# Antibody Fv design against an Escherichia SEL1-like repeat protein

Target sequence: MFYYEGLGGITVNKYKAIELLRKSATHGDPVAQHNLALIYSVGTKELPLDNKKAYAWFSAAYAHGLDKSVQYKLKMENRLTPEEFEKARILSKEYIEKYKN

Starting Fv, with each chain numbered sequentially: VH: DVQLQESGPSLVKPSQTLSLTCSVTGDLIRYRSWSWIRKFPGNRLEYMGYVGDDDDTLYNPSLKSRISITRDTSKNQYYLDLNSVTTEDTATYYCANALLEYWGQGTLVTVSA VL: DIVLTQSPATLSVTPGNSVSLSCRASQSVKGWLHWYQQKSHESPRLLIKAASTLASGIPSRFSGSGSGTDFTLSINSVETEDFGMYFCQQDESLPFTFGGGTKLEIK

In silico complex, binder last:
């Protein structure tokens, strides 16, 4: 959706846009996975900030063929405590396997 | 504070494998990704690659057939192996965290007959 | 690969004066441009991250600006300890790349 496009937030149908993005991401679209991760990395009212989920979705996008996602994965890693990294790592393996195309 | 220290030979002959160790203190390497960088004579810096969780690696395409970065979390060390070196691989080698925020002191490796 | 072109290659300055160093990327790196200082016999030291964020422990006379392809490192009132090499580095696109450096030297 267009949240990331610099409009300062999600457009009029923000909830619907996130749900469509989530559907694409869960069907294995690496661009959708990357964009969903971006939203989790900054947070919105409709999708609160979650650095662990951001890490996991960037990891999935990278594993599923979007090479640019790796540097975002590394940037998210830098935000995680050791405990959070352990959870995010487990989650990333789940997302990679479960949400591949 | 996190400290990184490179170690290994300072002289390697052409066609051999250059092998370096980075010892990390003040943090556990298990929870982060770790990089190698080199600086050639003439001040050119080159990012070589990183190693992370489950031995996830990414290598500069210019080196991908010759480079291996591995780790041993029980020793809190990670390693660089660069195969089939030539004199063009003479450089100061640095270890650093993945996003290059903190670096080791560097070790000069000369490749010469 | 994204090429980072730094200019000038050498910059001579009298201590107390201010300078600006340029880094130009061959394609947009958005805000993912970082600045390092390297003095003789030392490892690189991160000065500015993400174009404009001052790294921990770095004096406020250092500042960064820019986005996209054109970036500037500014040093207000250069001190003698500031002489050395300055490198820009991008991590927007793999492989991560560095500029060729600017040498800051005493005039």
């Amino acid at each position: 959706m267009f949240y990331y496009e610099g409009l300062g937030g999600i457009t009029v149908n923000k909830y619907k846009a996130i749900e469509l993005l989530r559907k694409s991401a869960t069907h294995g679209d690496p661009v959708a996975q990357h964009n969903l991760a971006l939203i989790y990395s900054v947070g919105t009212k409709e999708l609160p900030l979650d650095n662990k989920k951001a890490y996991a979705w960037f990891s999935a996008a990278y594993a599923h063929g979007l090479d640019k996602s790796v540097q975002y994965k590394l940037k998210m890693e830098n935000r995680l405590t050791p405990e959070e990294f352990e959870k995010a790592r487990i989650l990333s393996k789940e997302y990679i396997e479960k949400y591949k195309n | 504070d996190v400290q990184l220290q490179e170690s290994g030979p300072s002289l390697v002959k052409p066609s051999q494998t250059l092998s370096l160790t980075c010892s990390v203190t003040g943090d556990l390497i298990r929870y982060r990704s770790w990089s190698w960088i080199r600086k050639f004579p003439g001040n050119r810096l080159e990012y070589m690659g990183y190693v992370g969780d489950d031995d996830d690696t990414l290598y500069n395409p210019s080196l991908k057939s010759r480079i291996s970065i591995t780790r041993d979390t029980s020793k809190n060390q990670y390693y660089l192996d660069l195969n089939s070196v030539t004199t063009e691989d003479t450089a100061t080698y640095y270890c650093a965290n993945a996003l290059l925020e903190y670096w080791g002191q560097g070790t000069l490796v000369t490749v010469s007959a | 690969d994204i090429v980072l072109t730094q200019s000038p290659a050498t910059l001579s300055v009298t201590p107390g004066n201010s300078v600006s160093l340029s880094c130009r990327a061959s394609q947009s790196v958005k805000g993912w441009l970082h600045w390092y200082q390297q003095k003789s016999h030392e490892s690189p030291r991160l000065l500015i991250k993400a174009a404009s964020t001052l790294a921990s422990g770095i004096p406020s006379r250092f500042s960064g600006s820019g986005s996209g392809t054109d970036f500037t490192l500014s040093i207000n009132s250069v001190e003698t300890e500031d002489f050395g090499m300055y490198f820009c580095q991008q991590d927007e696109s793999l492989p991560f790349t560095f500029g060729g450096g600017t040498k800051l030297e005493i005039k």

All structures and binding effects described here were predicted by computation, and none was measured in an experiment.

## Heavy CDR-H1 and CDR-H3

Round 1 introduced heavy Ser33Phe, and predicted binding was much weaker than for the starting design, which served as the reference. The CDR-H1 serine had hydrogen-bonded to target Glu77 through both backbone and side chain. The variant could not be placed reliably on the target. Phenylalanine lacks the hydroxyl and was probably too bulky for this close polar contact.

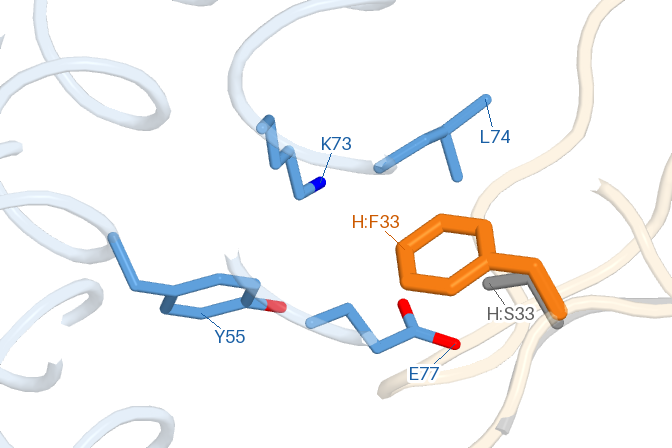
Heavy Ser33Phe is overlaid on the earlier pose near target Lys73, Leu74 and Glu77, with the old side chain gray, the new one orange and target residues blue. Throughout, dashed lines are the polar contacts of just the one model drawn; the text follows the consensus of the predictions, so the two can differ.

In round 2, heavy Ala98Arg was computed to be strongly unfavorable. The small CDR-H3 alanine had rested against target Leu74, whereas the arginine variant had no dependable binding geometry. A long, charged side chain likely fitted poorly against that nonpolar surface.

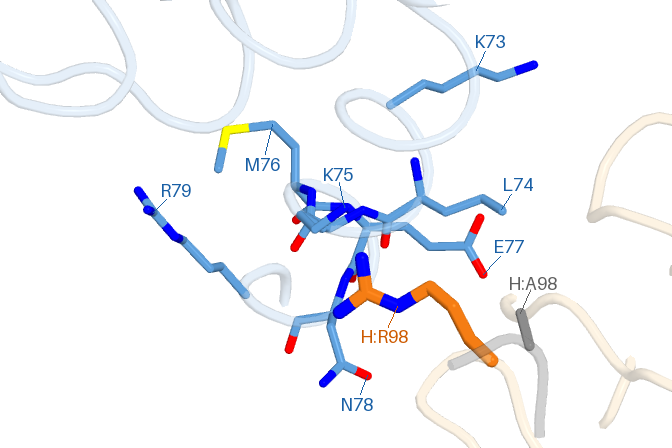
Heavy Ala98Arg is overlaid on the earlier pose beside the target stretch from Lys73 to Arg79.

The predicted effect of heavy Tyr31Arg in round 3 was strongly negative. Tyrosine had lain across target Pro82, Phe85 and Glu86, and with arginine the position of the Fv became uncertain. Although arginine could in principle pair with the glutamate, this patch seemed to need a broad aromatic face.

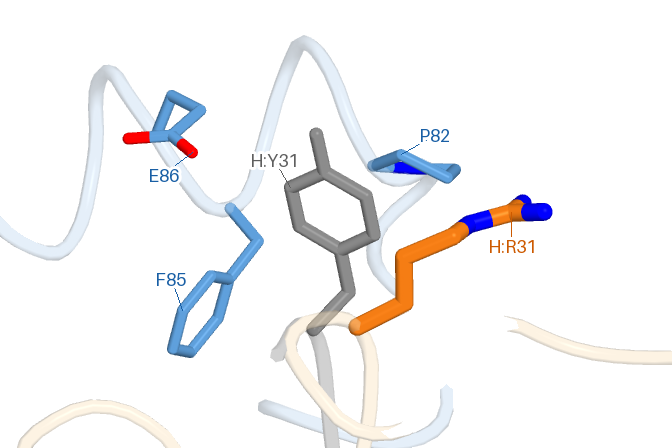
Heavy Tyr31Arg is overlaid on the earlier pose with target Pro82, Phe85 and Glu86.

Round 4 tested heavy Arg30Leu, which left predicted binding far weaker. Arginine had formed a salt bridge with target Glu86 while sitting near the positive charge of target Arg89. Leucine only grazed target Phe85 and Glu86. The salt bridge was apparently worth more than any relief from repulsion.

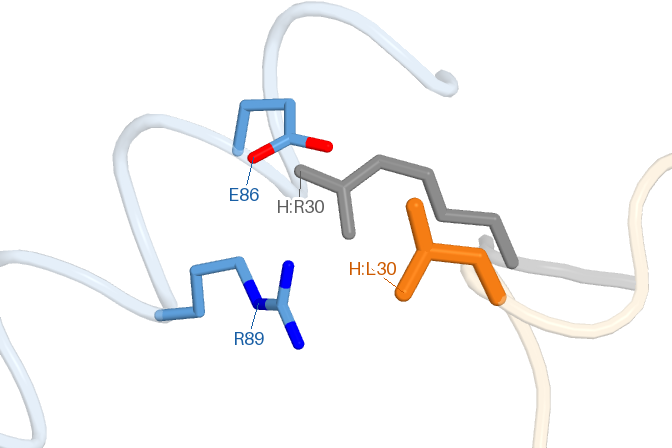
Heavy Arg30Leu is shown with target Glu86 and Arg89.

## Heavy CDR-H2 and other contact loops

With heavy Asp56Glu in round 5, predicted binding was stronger, and the variant became the reference. Both acids formed a salt bridge with target Lys73, so the contacts alone did not explain the gain. Glutamate's extra methylene may have let it reach the lysine more comfortably.

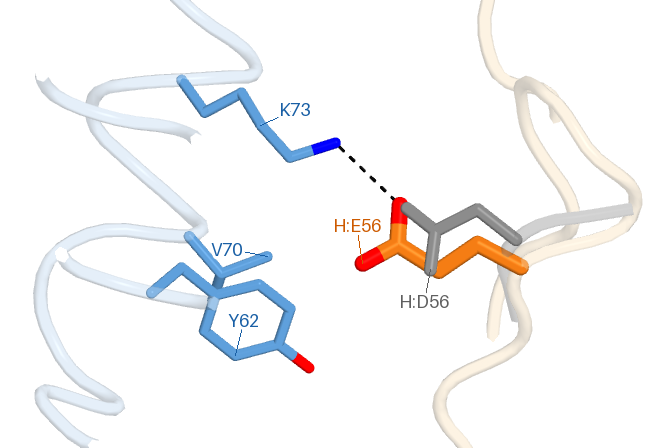
Heavy Asp56Glu is shown with target Tyr62, Val70 and Lys73.

Heavy Tyr50Met, in round 6, was computed to be highly unfavorable. The tyrosine had leaned on target Val70, while methionine touched target Leu74 instead. Heavy Tyr31 also lost its packing against target Pro82 and Glu86. The rigid ring may therefore have helped seat the heavy chain in a way that a flexible side chain could not.

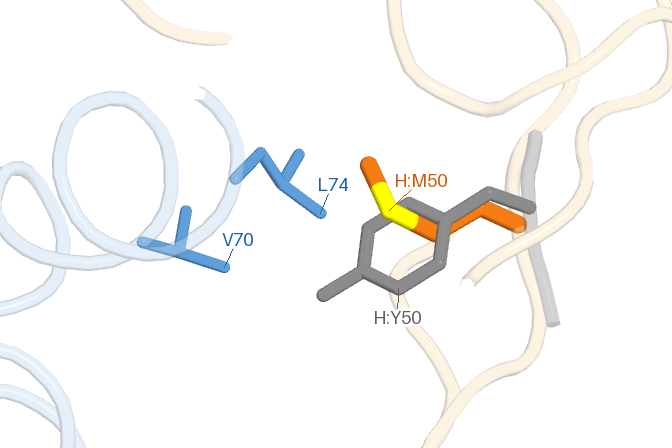
Heavy Tyr50Met is shown with target Val70 and Leu74.

Round 7 combined heavy Tyr50Lys + heavy Asp53Asn + light Asp91Trp, and the predicted effect was strongly negative. The Fv adopted a different pose. Heavy Lys50 gave up the tyrosine's contact with target Val70, lay against Leu74, bonded to its backbone and to Asn78, and paired with Glu77. Heavy Asp53 had packed against target Phe85 and Arg89 and formed a salt bridge with the latter, but asparagine made only glancing contacts. In CDR-L3, light Trp91 touched target Asn78 in place of the aspartate's salt bridge to Lys75. The new contacts evidently did not make up for the old arrangement, though no single replacement could be blamed.

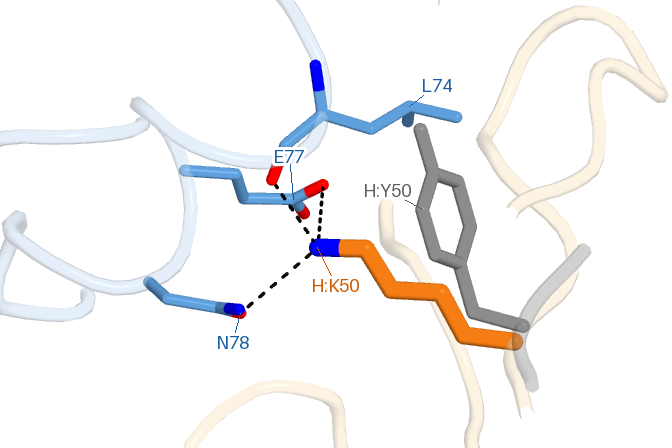
Heavy Tyr50Lys is shown with target Leu74, Glu77 and Asn78, with the old binder superimposed on the new pose.

Predicted binding was much weaker for heavy Tyr31Arg + heavy Tyr50Phe + heavy Asp54Ala in round 8. Heavy Arg31 merely brushed the patch that tyrosine had covered, heavy Phe50 retained the contact with target Val70, and heavy Ala54 lost the salt bridge to target Lys93. Elsewhere, heavy Asp53 switched from target Arg89 to Lys73 and Tyr55, and heavy Arg32 and Leu99 lost their contacts with target Leu80 and Lys75, respectively. Given round 3, Tyr31Arg was a likely contributor, but the other replacements were not tested alone.

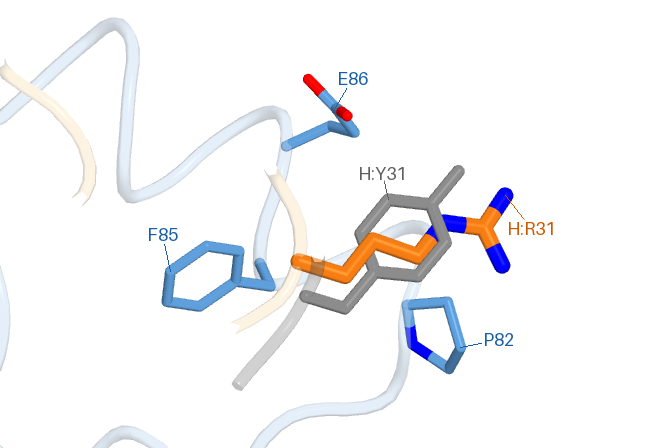
Heavy Tyr31Arg is shown with target Pro82, Phe85 and Glu86.

Round 9 brought heavy Leu58Asn, whose predicted effect was positive, and it was carried into the reference. Both side chains only skirted target Tyr62 and Val70, so local contacts offered no clear explanation. Hydrogen bonds did appear from the light Asp91 backbone to target Lys75 and from light Glu92 to target Tyr72, suggesting a subtle change in how the Fv sat.

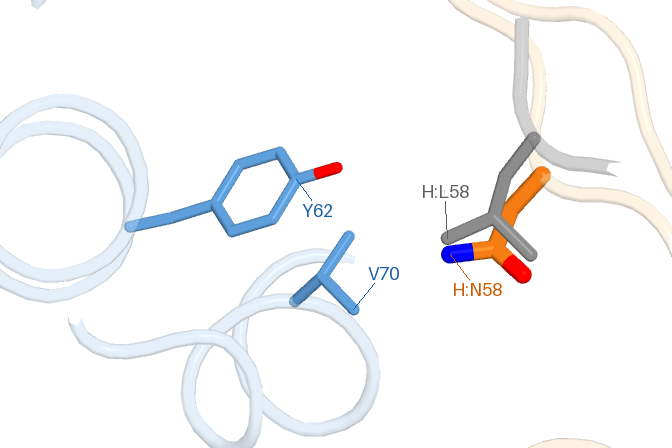
Heavy Leu58Asn is shown with target Tyr62 and Val70.

## Loops of the heavy and light chains

In round 10, heavy Arg32Leu + heavy Glu56Trp + heavy Leu99Ser was computed to be very unfavorable. In the reference, heavy Arg32 had lightly touched target Glu77, Asn78 and Leu80, heavy Glu56 had paired with target Lys73, and heavy Leu99 had nestled against target Lys75 and Asn78. No trustworthy complex emerged for the variant. Losing charges and nonpolar bulk together was a plausible cause, but their shares could not be separated.

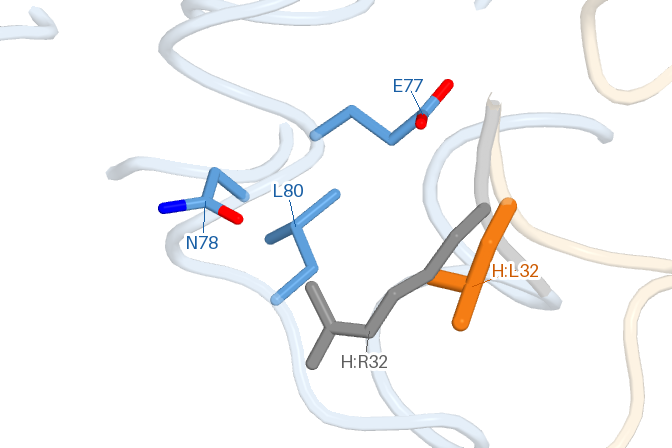
Heavy Arg32Leu is overlaid on the earlier pose with target Glu77, Asn78 and Leu80.

Light Asp91Glu left predicted binding essentially unchanged in round 11 and was not retained. Glutamate kept the salt bridge to target Lys75 and packed against it, but the backbone hydrogen bond disappeared. Heavy Arg32 gained a bond to the backbone of target Glu77, while light Glu92 lost its bond to target Tyr72. These exchanges seemed to cancel.

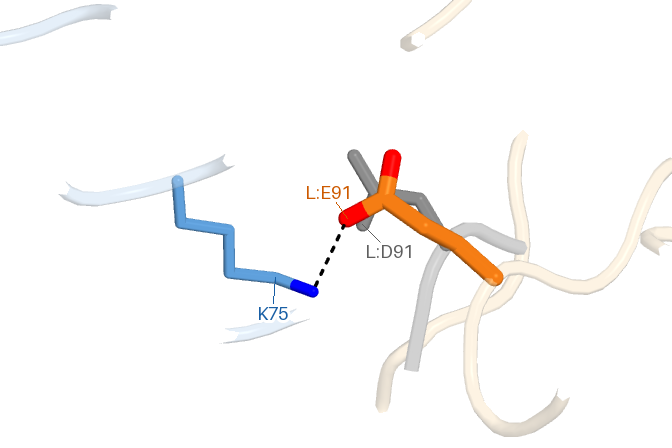
Light Asp91Glu is shown with target Lys75.

Round 12 tested heavy Arg32Leu + heavy Glu56Val + heavy Glu101Asn, with a strongly negative predicted effect. The replacements removed the arginine near target Glu77, the acid paired with target Lys73, and the glutamate hydrogen-bonded to target Asn78. The binding mode could no longer be resolved. Rounds 10 and 12 shared Arg32Leu and the loss of heavy Glu56, which cast suspicion on both without isolating either.

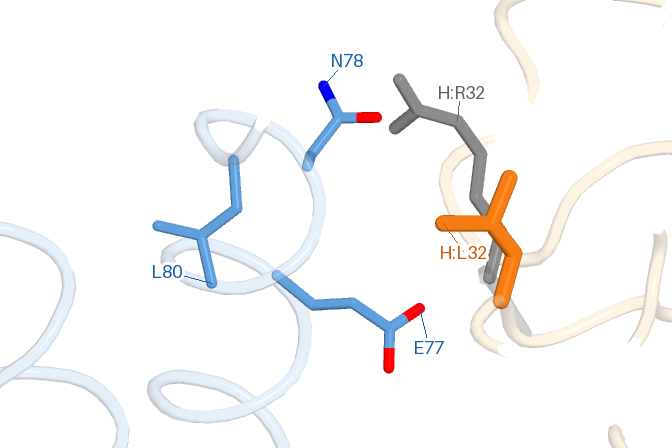
Heavy Arg32Leu is superimposed on the earlier pose near target Glu77, Asn78 and Leu80.

For light Gly31Asn in round 13, the predicted effect was neutral, and the reference stayed as it was. Neither residue at this CDR-L1 position engaged the target consistently, so the added amide probably had no partner.

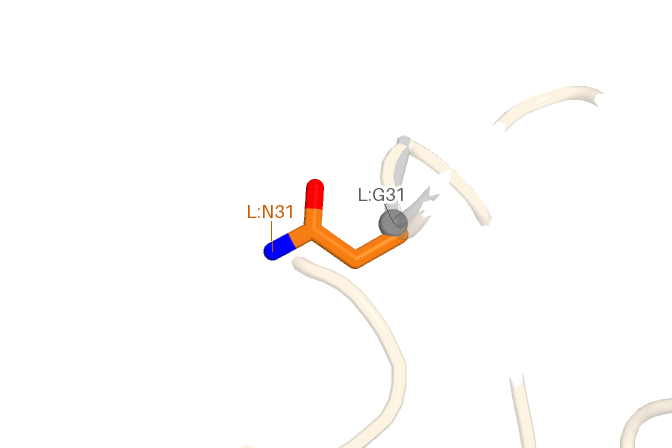
Light Gly31Asn is shown with no target residue near enough to draw.

Light Phe96Leu, in round 14, was also computed to make little difference and was set aside. The CDR-L3 phenylalanine had been in marginal contact with target Gln71 and Leu74, and leucine made no lasting contact. The ring apparently contributed little in this reference.

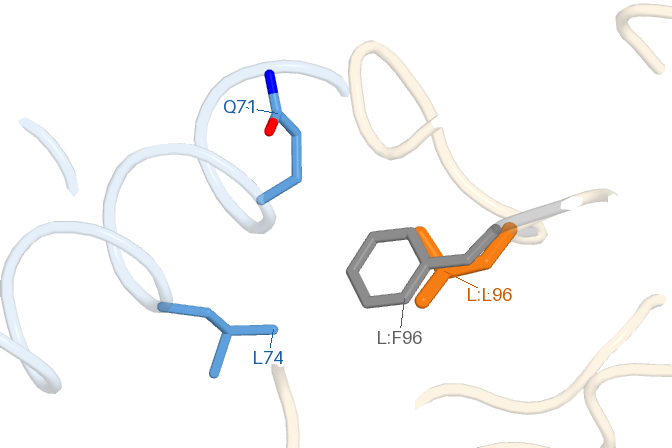
Light Phe96Leu is shown with target Gln71 and Leu74.

Round 15 combined heavy Asp54Trp + heavy Leu100Phe + light Asp91Thr, and predicted binding was stronger, making this the reference. Heavy Asp54 had formed salt bridges with target Arg89 and Lys93. Tryptophan instead lay against Arg89, Ile90 and Lys93 and hydrogen-bonded to the Arg89 backbone. Long basic side chains have nonpolar stems, which can suit an aromatic ring. Light Thr91 traded the aspartate's bonds to target Lys75 for packing and hydrogen bonds with target Gln71. Heavy position 100 made no persistent target contact before or after.

Elsewhere, heavy Arg32 bonded to the backbone of target Glu77 and heavy Glu56 met target Tyr62, while heavy Arg30 came near target Arg89. Heavy Tyr31, heavy Leu99 and light Glu92 lost contacts with target Glu86, Asn78 and Gln71, respectively. The gain could be credited only to the replacements as a group.

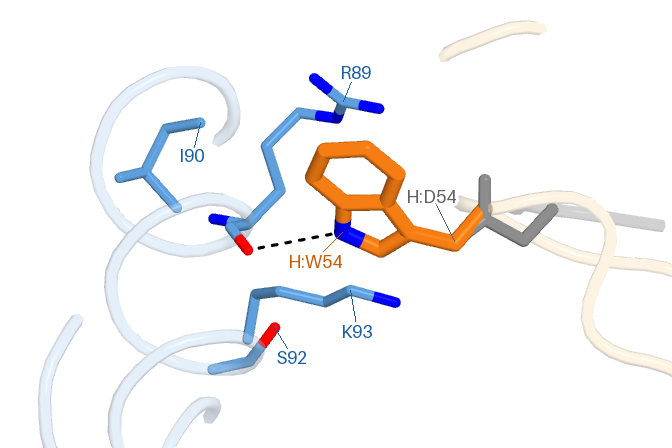
Heavy Asp54Trp is shown with target Arg89, Ile90, Ser92 and Lys93.

## The complete interface

The best design overall carried heavy Asp54Trp + heavy Asp56Glu + heavy Leu58Asn + heavy Leu100Phe + light Asp91Thr. Its interface was modelled with confidence, and its predicted binding was much stronger than that of the starting Fv.

Final Fv: VH: DVQLQESGPSLVKPSQTLSLTCSVTGDLIRYRSWSWIRKFPGNRLEYMGYVGDWDETNYNPSLKSRISITRDTSKNQYYLDLNSVTTEDTATYYCANALFEYWGQGTLVTVSA VL: DIVLTQSPATLSVTPGNSVSLSCRASQSVKGWLHWYQQKSHESPRLLIKAASTLASGIPSRFSGSGSGTDFTLSINSVETEDFGMYFCQQTESLPFTFGGGTKLEIK

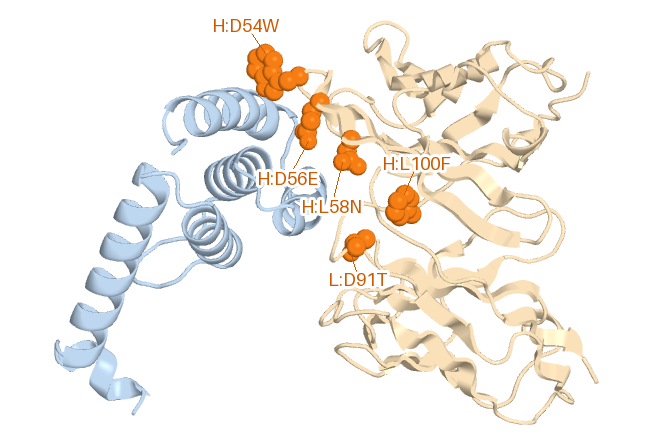
The final complex is shown with the target pale blue, the binder pale orange and side chains that differ from the start as orange spheres.

## What the target wants from a binder

The predictions favored a close fit to the target's helical surface, led by the heavy chain. Near target Pro82, Phe85 and Glu86, they favored arginine at heavy 30 for its salt bridge and tyrosine at heavy 31 for its flat ring. Target Glu77 suited a small hydrogen-bonding serine at heavy 33. Target Val70 and Leu74 suited nonpolar contact from tyrosine at heavy 50 and a small alanine at heavy 98. Target Lys73 was best served by glutamate at heavy 56, and asparagine was preferred to leucine at heavy 58.

Heavy Trp54 against target Arg89, Ile90 and Lys93, and light Thr91 against target Gln71, were favored only as part of a combination. Heavy Arg32, Asp53, Leu99 and Glu101 also seemed worth keeping, though none was replaced alone. Light 31 and 96 tolerated the replacements tried.

The predictions argued against bulk at heavy 33 or 98, against giving up the rings at heavy 31 or 50, and against removing the charge at heavy 30.